User: How can a binder grip a site that combines a glycine-rich loop, an exposed tyrosine and a cluster of arginines? The target is an acylphosphatase from the Terrabacteria group, and the binder is an 87-residue helical miniprotein.

Target: MRRVRVTISGEVQGVGYRYTMQRVAERAGTVGWVRNLRDGRVEAEIEGTDAAVRDVLTWAAEGPRGGYVDDLSVQDLPPIGGDGFEVRRDG

Starting binder: ELSPEEEAEIDRIFARLVRANGGRLTDDDQEILVAAMEMALGGDPEYAAILVAAHPRARRLLDAVREYRRSYSPRVRAALAVLLGDR

Co-folded model of the target and the binder:
């Protein structure tokens, strides 16, 4: 199991990023959460198998068609478990 | 992949949603509706319907475009049918 903290910058808010990530993460079988930050970035934690996390990160680097991603920063974390992938309140 | 006509139609749909809301959509409502529209236009209409069903405010806002559902080109019309619950 691998867990990552991801910070995404670019035109990533208001373009469906959070709810599309939720679908991608659910299909990959990952757990975690995603939220908008006040500075315009998106932040997420994604936990799953190495392959599942990689699949979500590959999508996260592209983003939905209505926006674009400037930068994607990944920090490894210890797995903590959990259920589902939620869209969390803004931070 | 969308034609200019289809993009203009989607822009008009969102303009109607904004008017029905009485102003700019909340960040959540906008992202829910944008994601659902993209999924309905693409290859995941089943998830588009699930997403709308899970968010009652988004579902209610979509009623503002229900009476215009036949005013759009075929691809946009099909996507709206998914979001509106296929009626």
């Amino acid at each position: 199991m691998r867990r990552v903290r991801v910070t995404i910058s670019g035109e990533v808010q208001g373009v469906g990023y959070r709810y599309t990530m939720q679908r991608v993460a659910e299909r990959a079988g990952t757990v975690g959460w995603v939220r908008n930050l006040r500075d315009g970035r998106v932040e997420a934690e994604i936990e799953g198998t190495d392959a599942a996390v990689r699949d979500v990160l590959t999508w996260a680097a592209e983003g939905p068609r209505g926006g674009y991603v400037d930068d994607l920063s990944v920090q490894d974390l210890p797995p903590i478990g959990g259920d589902g992938f939620e869209v969390r309140r803004d931070g | 992949e969308l034609s200019p006509e289809e993009e203009a139609e989607i822009d008009r749909i969102f303009a109607r949603l904004v008017r029905a809301n009485g102003g700019r959509l909340t960040d959540d409502d906008q992202e829910i509706l944008v994601a659902a529209m993209e999924m309905a236009l693409g290859g995941d209409p089943e998830y588009a319907a699930i997403l709308v069903a899970a968010h009652p405010r988004a579902r209610r806002l979509l009623d503002a475009v229900r009476e215009y559902r036949r005013s759009y080109s075929p691809r946009v019309r099909a996507a709206l049918a998914v979001l509106l619950g296929d009626r």

Expert: It has to compensate for the water it strips from polar groups while fitting closely against the nonpolar surface between them. Every structure and effect on binding described here comes from computation rather than measurement.

User: What does E31H/E38V do?

Expert: Binder Glu31 hydrogen-bonds to the target backbone at Gly14 and Arg18 and forms a salt bridge with that arginine, while binder Glu38 only grazes target Pro64 and Arg65. Predicted affinity decreases against the baseline, the best design so far, which here is the starting binder. The mutant has no reliable pose. Losing the carboxylate at 31 may be responsible, but the replacements are not separated.

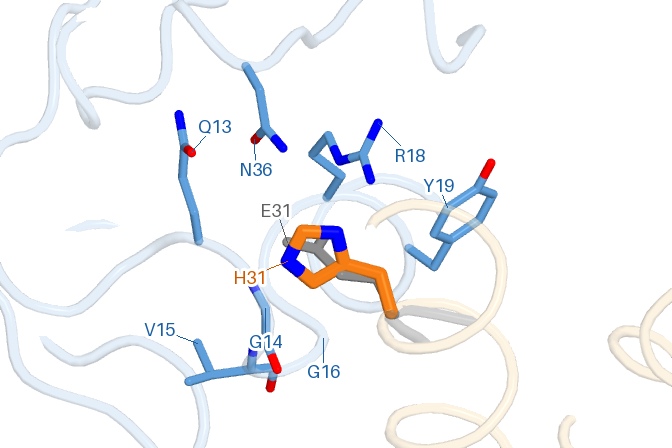
E31H laid onto the baseline pose near target Gly14, Arg18 and Tyr19, with the old side chain gray, the new one orange and target residues blue. Dashes in these pictures mark polar contacts in a single prediction; the discussion ignores those that don't recur across predictions.

User: And A35E?

Expert: Ala35, on binder helix 2, lightly brushes target Gly16, Tyr19 and Thr20. The mutant comes out behind in the prediction. Its placement is uncertain, but a longer, charged side chain probably fits this spot poorly.

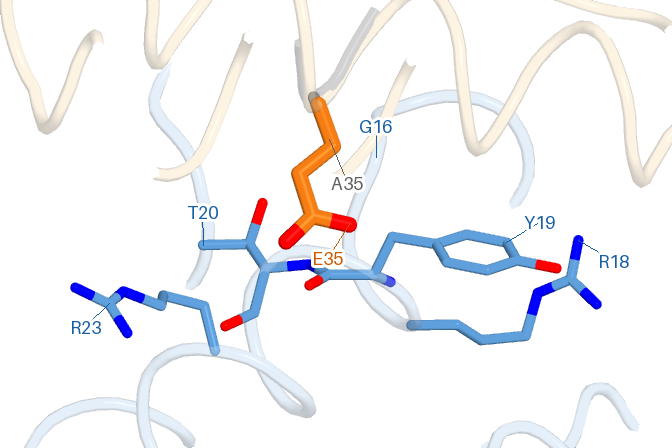
A35E laid onto the baseline pose near target Gly16, Tyr19 and Thr20.

User: What about D28H?

Expert: Binder Asp28 forms a salt bridge with target Arg18. Histidine is predicted to diminish binding. No dependable pose emerges, though a mostly neutral ring would be a poor substitute in that charge pair.

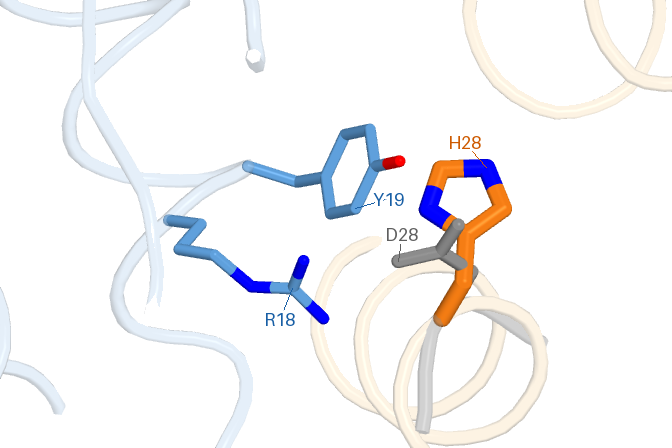
D28H laid onto the baseline pose beside target Arg18 and Tyr19.

User: How does E31R fare?

Expert: This replaces the binder glutamate that engages the target's Gly14 loop and Arg18. It is a predicted loss, with the geometry unresolved. Arginine would plausibly repel target Arg18, and its side chain cannot accept hydrogen bonds as a carboxylate does.

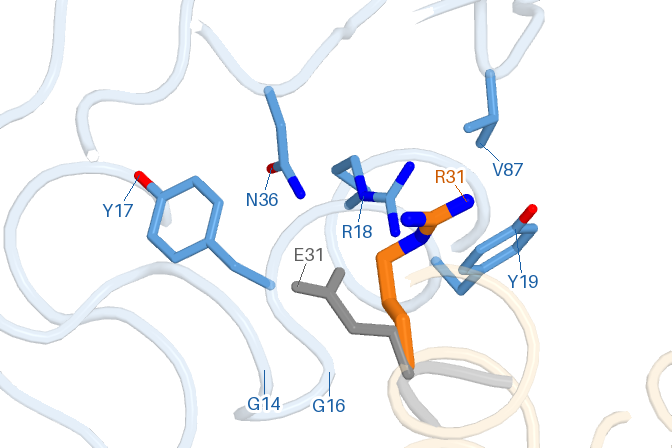
E31R laid onto the baseline pose near target Gly14, Arg18 and Tyr19.

User: What happens with Y47F?

Expert: Tyr47, on binder helix 3, rests against target Arg23. The replacement is predicted to be harmful. The new contacts are uncertain, but only the hydroxyl is removed, which suggests that this polar group contributes.

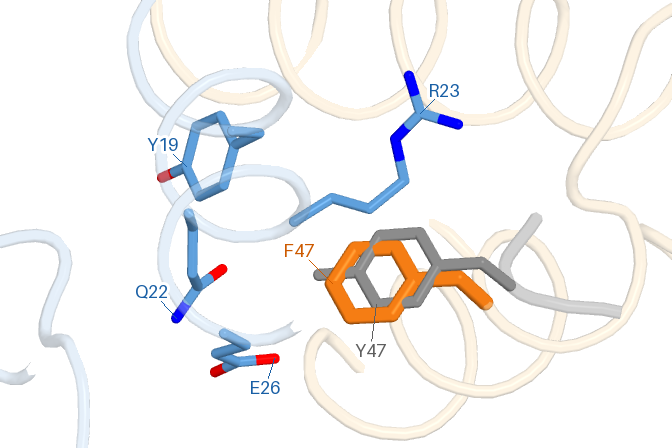
Y47F with target Tyr19, Gln22, Arg23 and Glu26.

User: And L2Y?

Expert: Leu2, in the binder's opening loop, touches target Arg65. Tyrosine is predicted to be harmless, but it offers no clear gain and is not kept. There is no trustworthy pose to explain the tolerance.

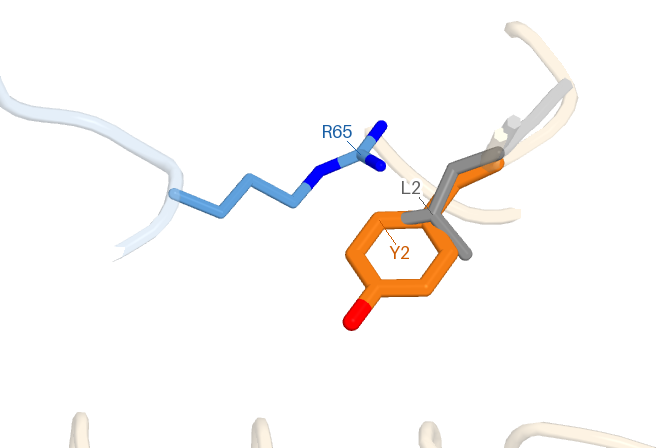
L2Y beside target Arg65.

User: What does I32T do?

Expert: Binder Ile32 lies against target Tyr19. Predicted affinity decreases. The pose is unsettled, but smaller, more polar threonine probably covers the aromatic ring less well.

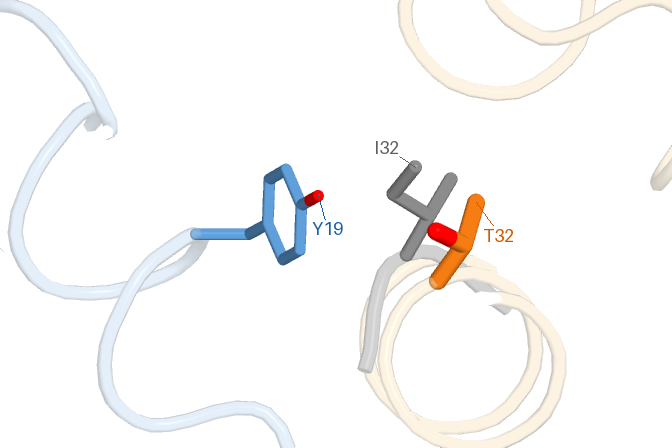
I32T beside target Tyr19.

User: What about E31A/E38Q?

Expert: Binder Glu31 holds the target's Gly14 loop and Arg18, whereas binder Glu38 skims target Pro64 and Arg65. The pair comes out behind in the prediction and cannot be placed reliably. Alanine offers no side-chain hydrogen bonds or charge, a likely cost, although E38Q may also contribute.

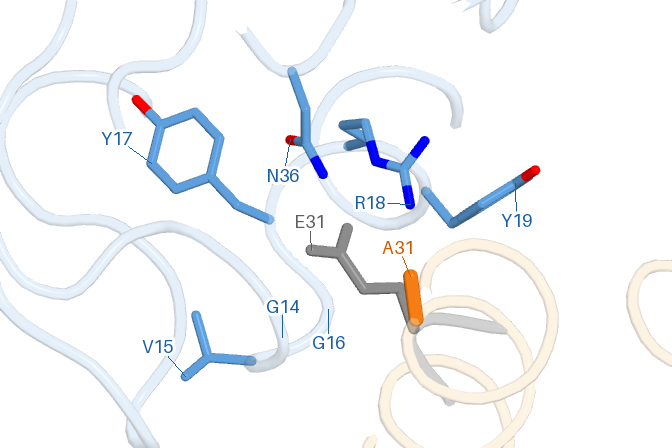
E31A laid onto the baseline pose near target Gly14, Gly16 and Arg18.

User: And A54R?

Expert: Ala54, on binder helix 3, has no consistent contact with the target. Predicted affinity increases greatly, and this mutant becomes the baseline. Arg54 forms a salt bridge with target Glu26, which binder Tyr47 now also touches, while binder Glu31 loses its hydrogen bond to the target Arg18 backbone. The long, positive side chain appears to extend the interface to a previously unused acid.

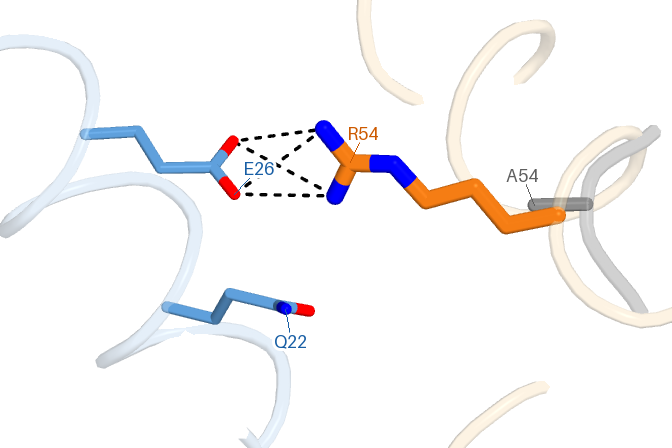
A54R with target Gln22 and Glu26.

User: How does E38F/G42D fare?

Expert: On binder helix 2, Glu38 just reaches target Arg65 and Gly66, and Gly42 has no regular partner. The pair is predicted to boost binding, and both join the baseline. Phe38 lies against target Arg65 and Asp42 forms a salt bridge with it, though binder Asp44 loses some contact with target Arg23. An aromatic face and a carboxylate both suit arginine, so either or both may help.

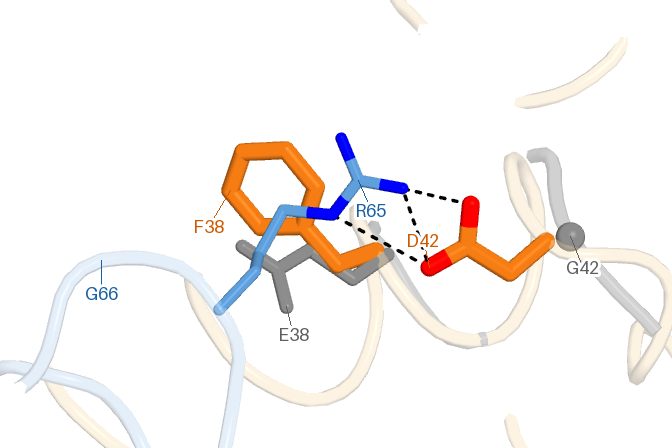
E38F/G42D with target Arg65 and Gly66.

User: What happens with D28E?

Expert: Binder Asp28 pairs with target Arg18 and sits near the like-charged target Asp90. The result is a predicted loss. Glu28 instead touches and hydrogen-bonds to target Tyr19. The extra methylene seems to carry the charge away from the arginine, so reach may matter as well as charge.

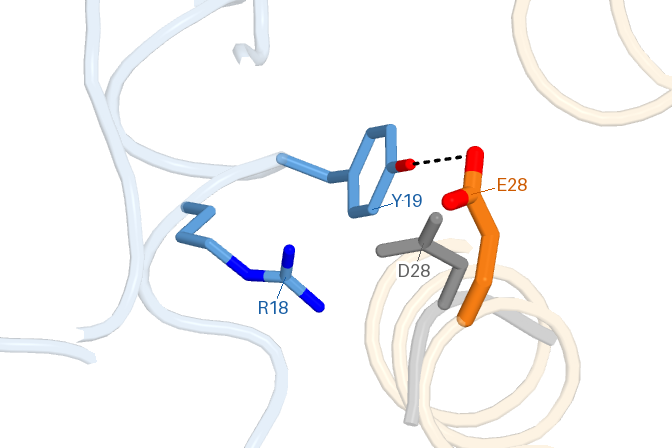
D28E with target Arg18 and Tyr19.

User: And D42Q?

Expert: Binder Asp42 makes a salt bridge with target Arg65. Glutamine is predicted to diminish binding. It scarcely contacts that arginine, and although binder Glu1 gains a salt bridge there, this apparently does not compensate. The comparison suggests that the charge at 42 helps in its own right.

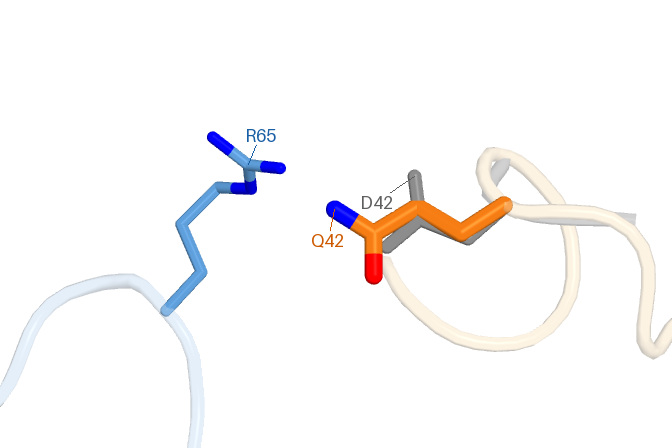
D42Q beside target Arg65.

User: What does F38E/M39Y do?

Expert: Binder Phe38 leans on target Arg65, and binder Met39 on target Thr20 and Arg23. Predicted affinity decreases sharply, and no convincing pose remains. Removing the ring at 38 and putting a rigid one in place of flexible methionine could each be costly.

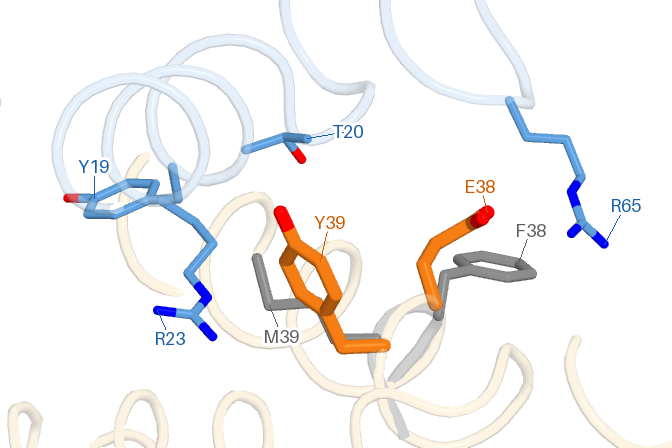
F38E/M39Y with target Tyr19, Thr20, Arg23 and Arg65.

User: What about I32V/Y47S?

Expert: Binder Ile32 contacts target Tyr19, while binder Tyr47 spans target Arg23, Glu26 and Arg27 and hydrogen-bonds to the glutamate. This mutant comes out far behind in the prediction. Val32 still touches target Tyr19, but Ser47 reaches only target Arg23, with which it forms a hydrogen bond. That arginine loses its salt bridge with binder Asp44 and sits near the positive binder Arg54. Losing the tyrosine's reach is a plausible cause, though I32V may share the cost.

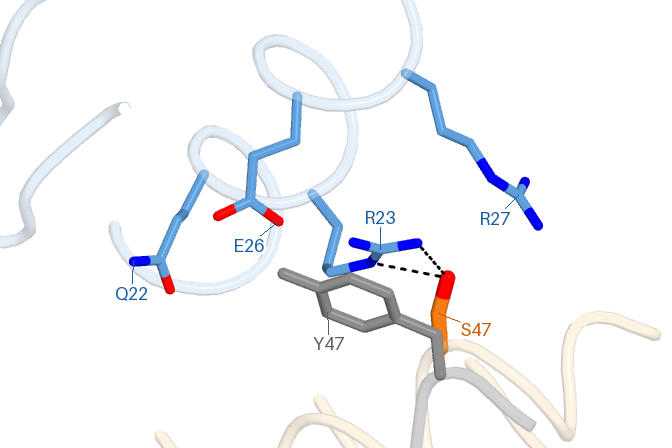
Y47S with target Gln22, Arg23, Glu26 and Arg27.

User: How does E31D fare?

Expert: In the current baseline, binder Glu31 hydrogen-bonds to the target backbone at Gly14 and, once again, Arg18, whose charge it also pairs with. Aspartate is predicted to be helpful and is carried forward. Asp31 keeps the salt bridge, and its hydrogen bonds now go to the backbone of target Gly14, Val15 and Gly16. Binder Ala35 also settles against target Gly16. The shorter acid probably lets the helix and loop fit more closely.

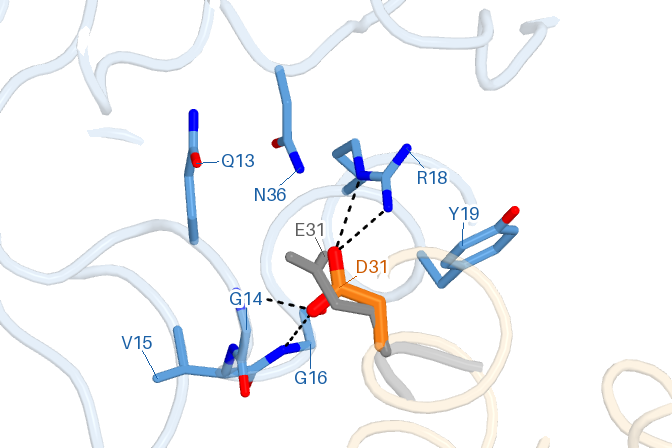
E31D with target Gly14, Val15, Gly16 and Arg18.

User: And A20P?

Expert: Ala20, in binder helix 1, makes no lasting contact with the target. The replacement brings a large predicted loss. Pro20 makes none either, so contacts do not explain it. Proline lacks the backbone NH used in helical hydrogen bonding and may disturb the binder's fold.

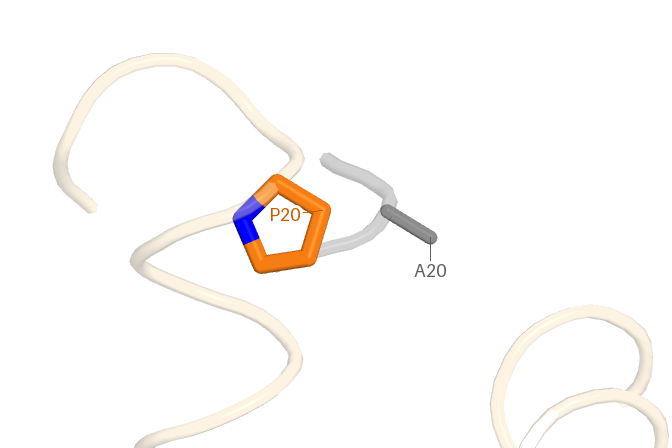
A20P, with no target residue close enough to be drawn.

User: What happens with M39E/D42G?

Expert: Binder Met39 lies across target Thr20 and Arg23, and binder Asp42 pairs with target Arg65. The combination is predicted to be very harmful. Glu39 gains a salt bridge with target Arg23 but leaves Thr20, and Gly42 has no steady partner. Binder Tyr47 also loses its hydrogen bond to target Glu26 and its contact with target Arg27. The new charge pair seems unable to offset these losses, which cannot be assigned to either replacement alone.

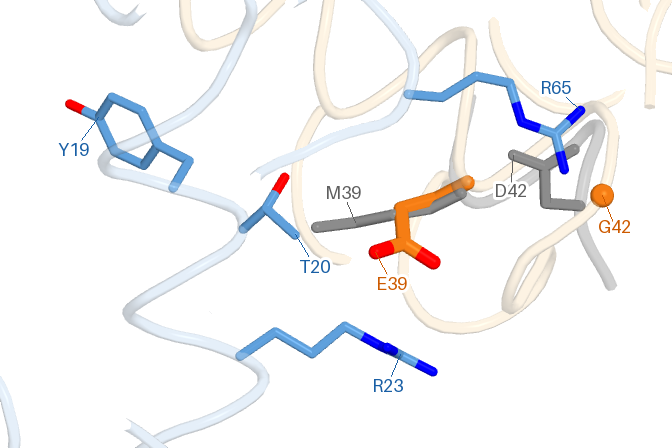
M39E/D42G with target Tyr19, Thr20, Arg23 and Arg65.

User: Which design leads overall?

Expert: The one carrying E31D/E38F/G42D/A54R, which comes out far ahead of the start in the prediction.

Final binder: ELSPEEEAEIDRIFARLVRANGGRLTDDDQDILVAAMFMALDGDPEYAAILVARHPRARRLLDAVREYRRSYSPRVRAALAVLLGDR

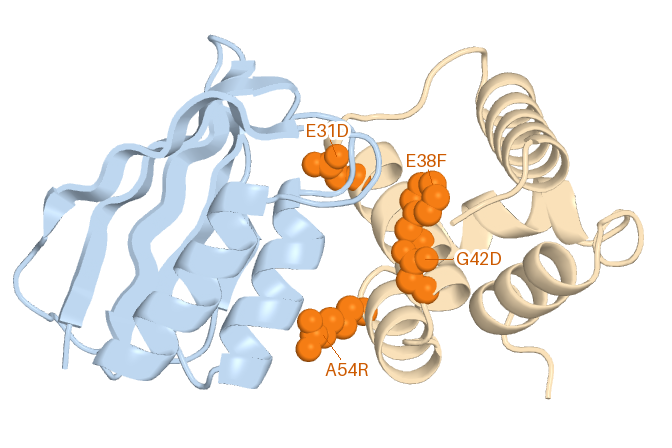
The final complex, with the target pale blue, the binder pale orange and side chains that differ from the start as orange spheres.

User: What does this target want from a binder?

Expert: The predictions favor short acids along binder helix 2: Asp31 for the backbone of the target's Gly14 to Gly16 loop, Asp28 and Asp31 for target Arg18, and Asp42 for target Arg65. Among these, they favor hydrophobic Ile32 against target Tyr19 and small Ala35 beside target Gly16. Binder Phe38 on target Arg65 and binder Met39 across target Thr20 and Arg23 also belong to the favored interface, though their support comes only from paired replacements. On binder helix 3, they favor long, positive Arg54 and hydroxyl-bearing Tyr47 facing target Glu26.

They disfavor removing or reversing the charges on those aspartates, glutamate at 28 or 35, threonine at 32, and proline at 20 in helix 1. Even on this arginine-rich surface, an acid is predicted to help only where its position and length suit its partner.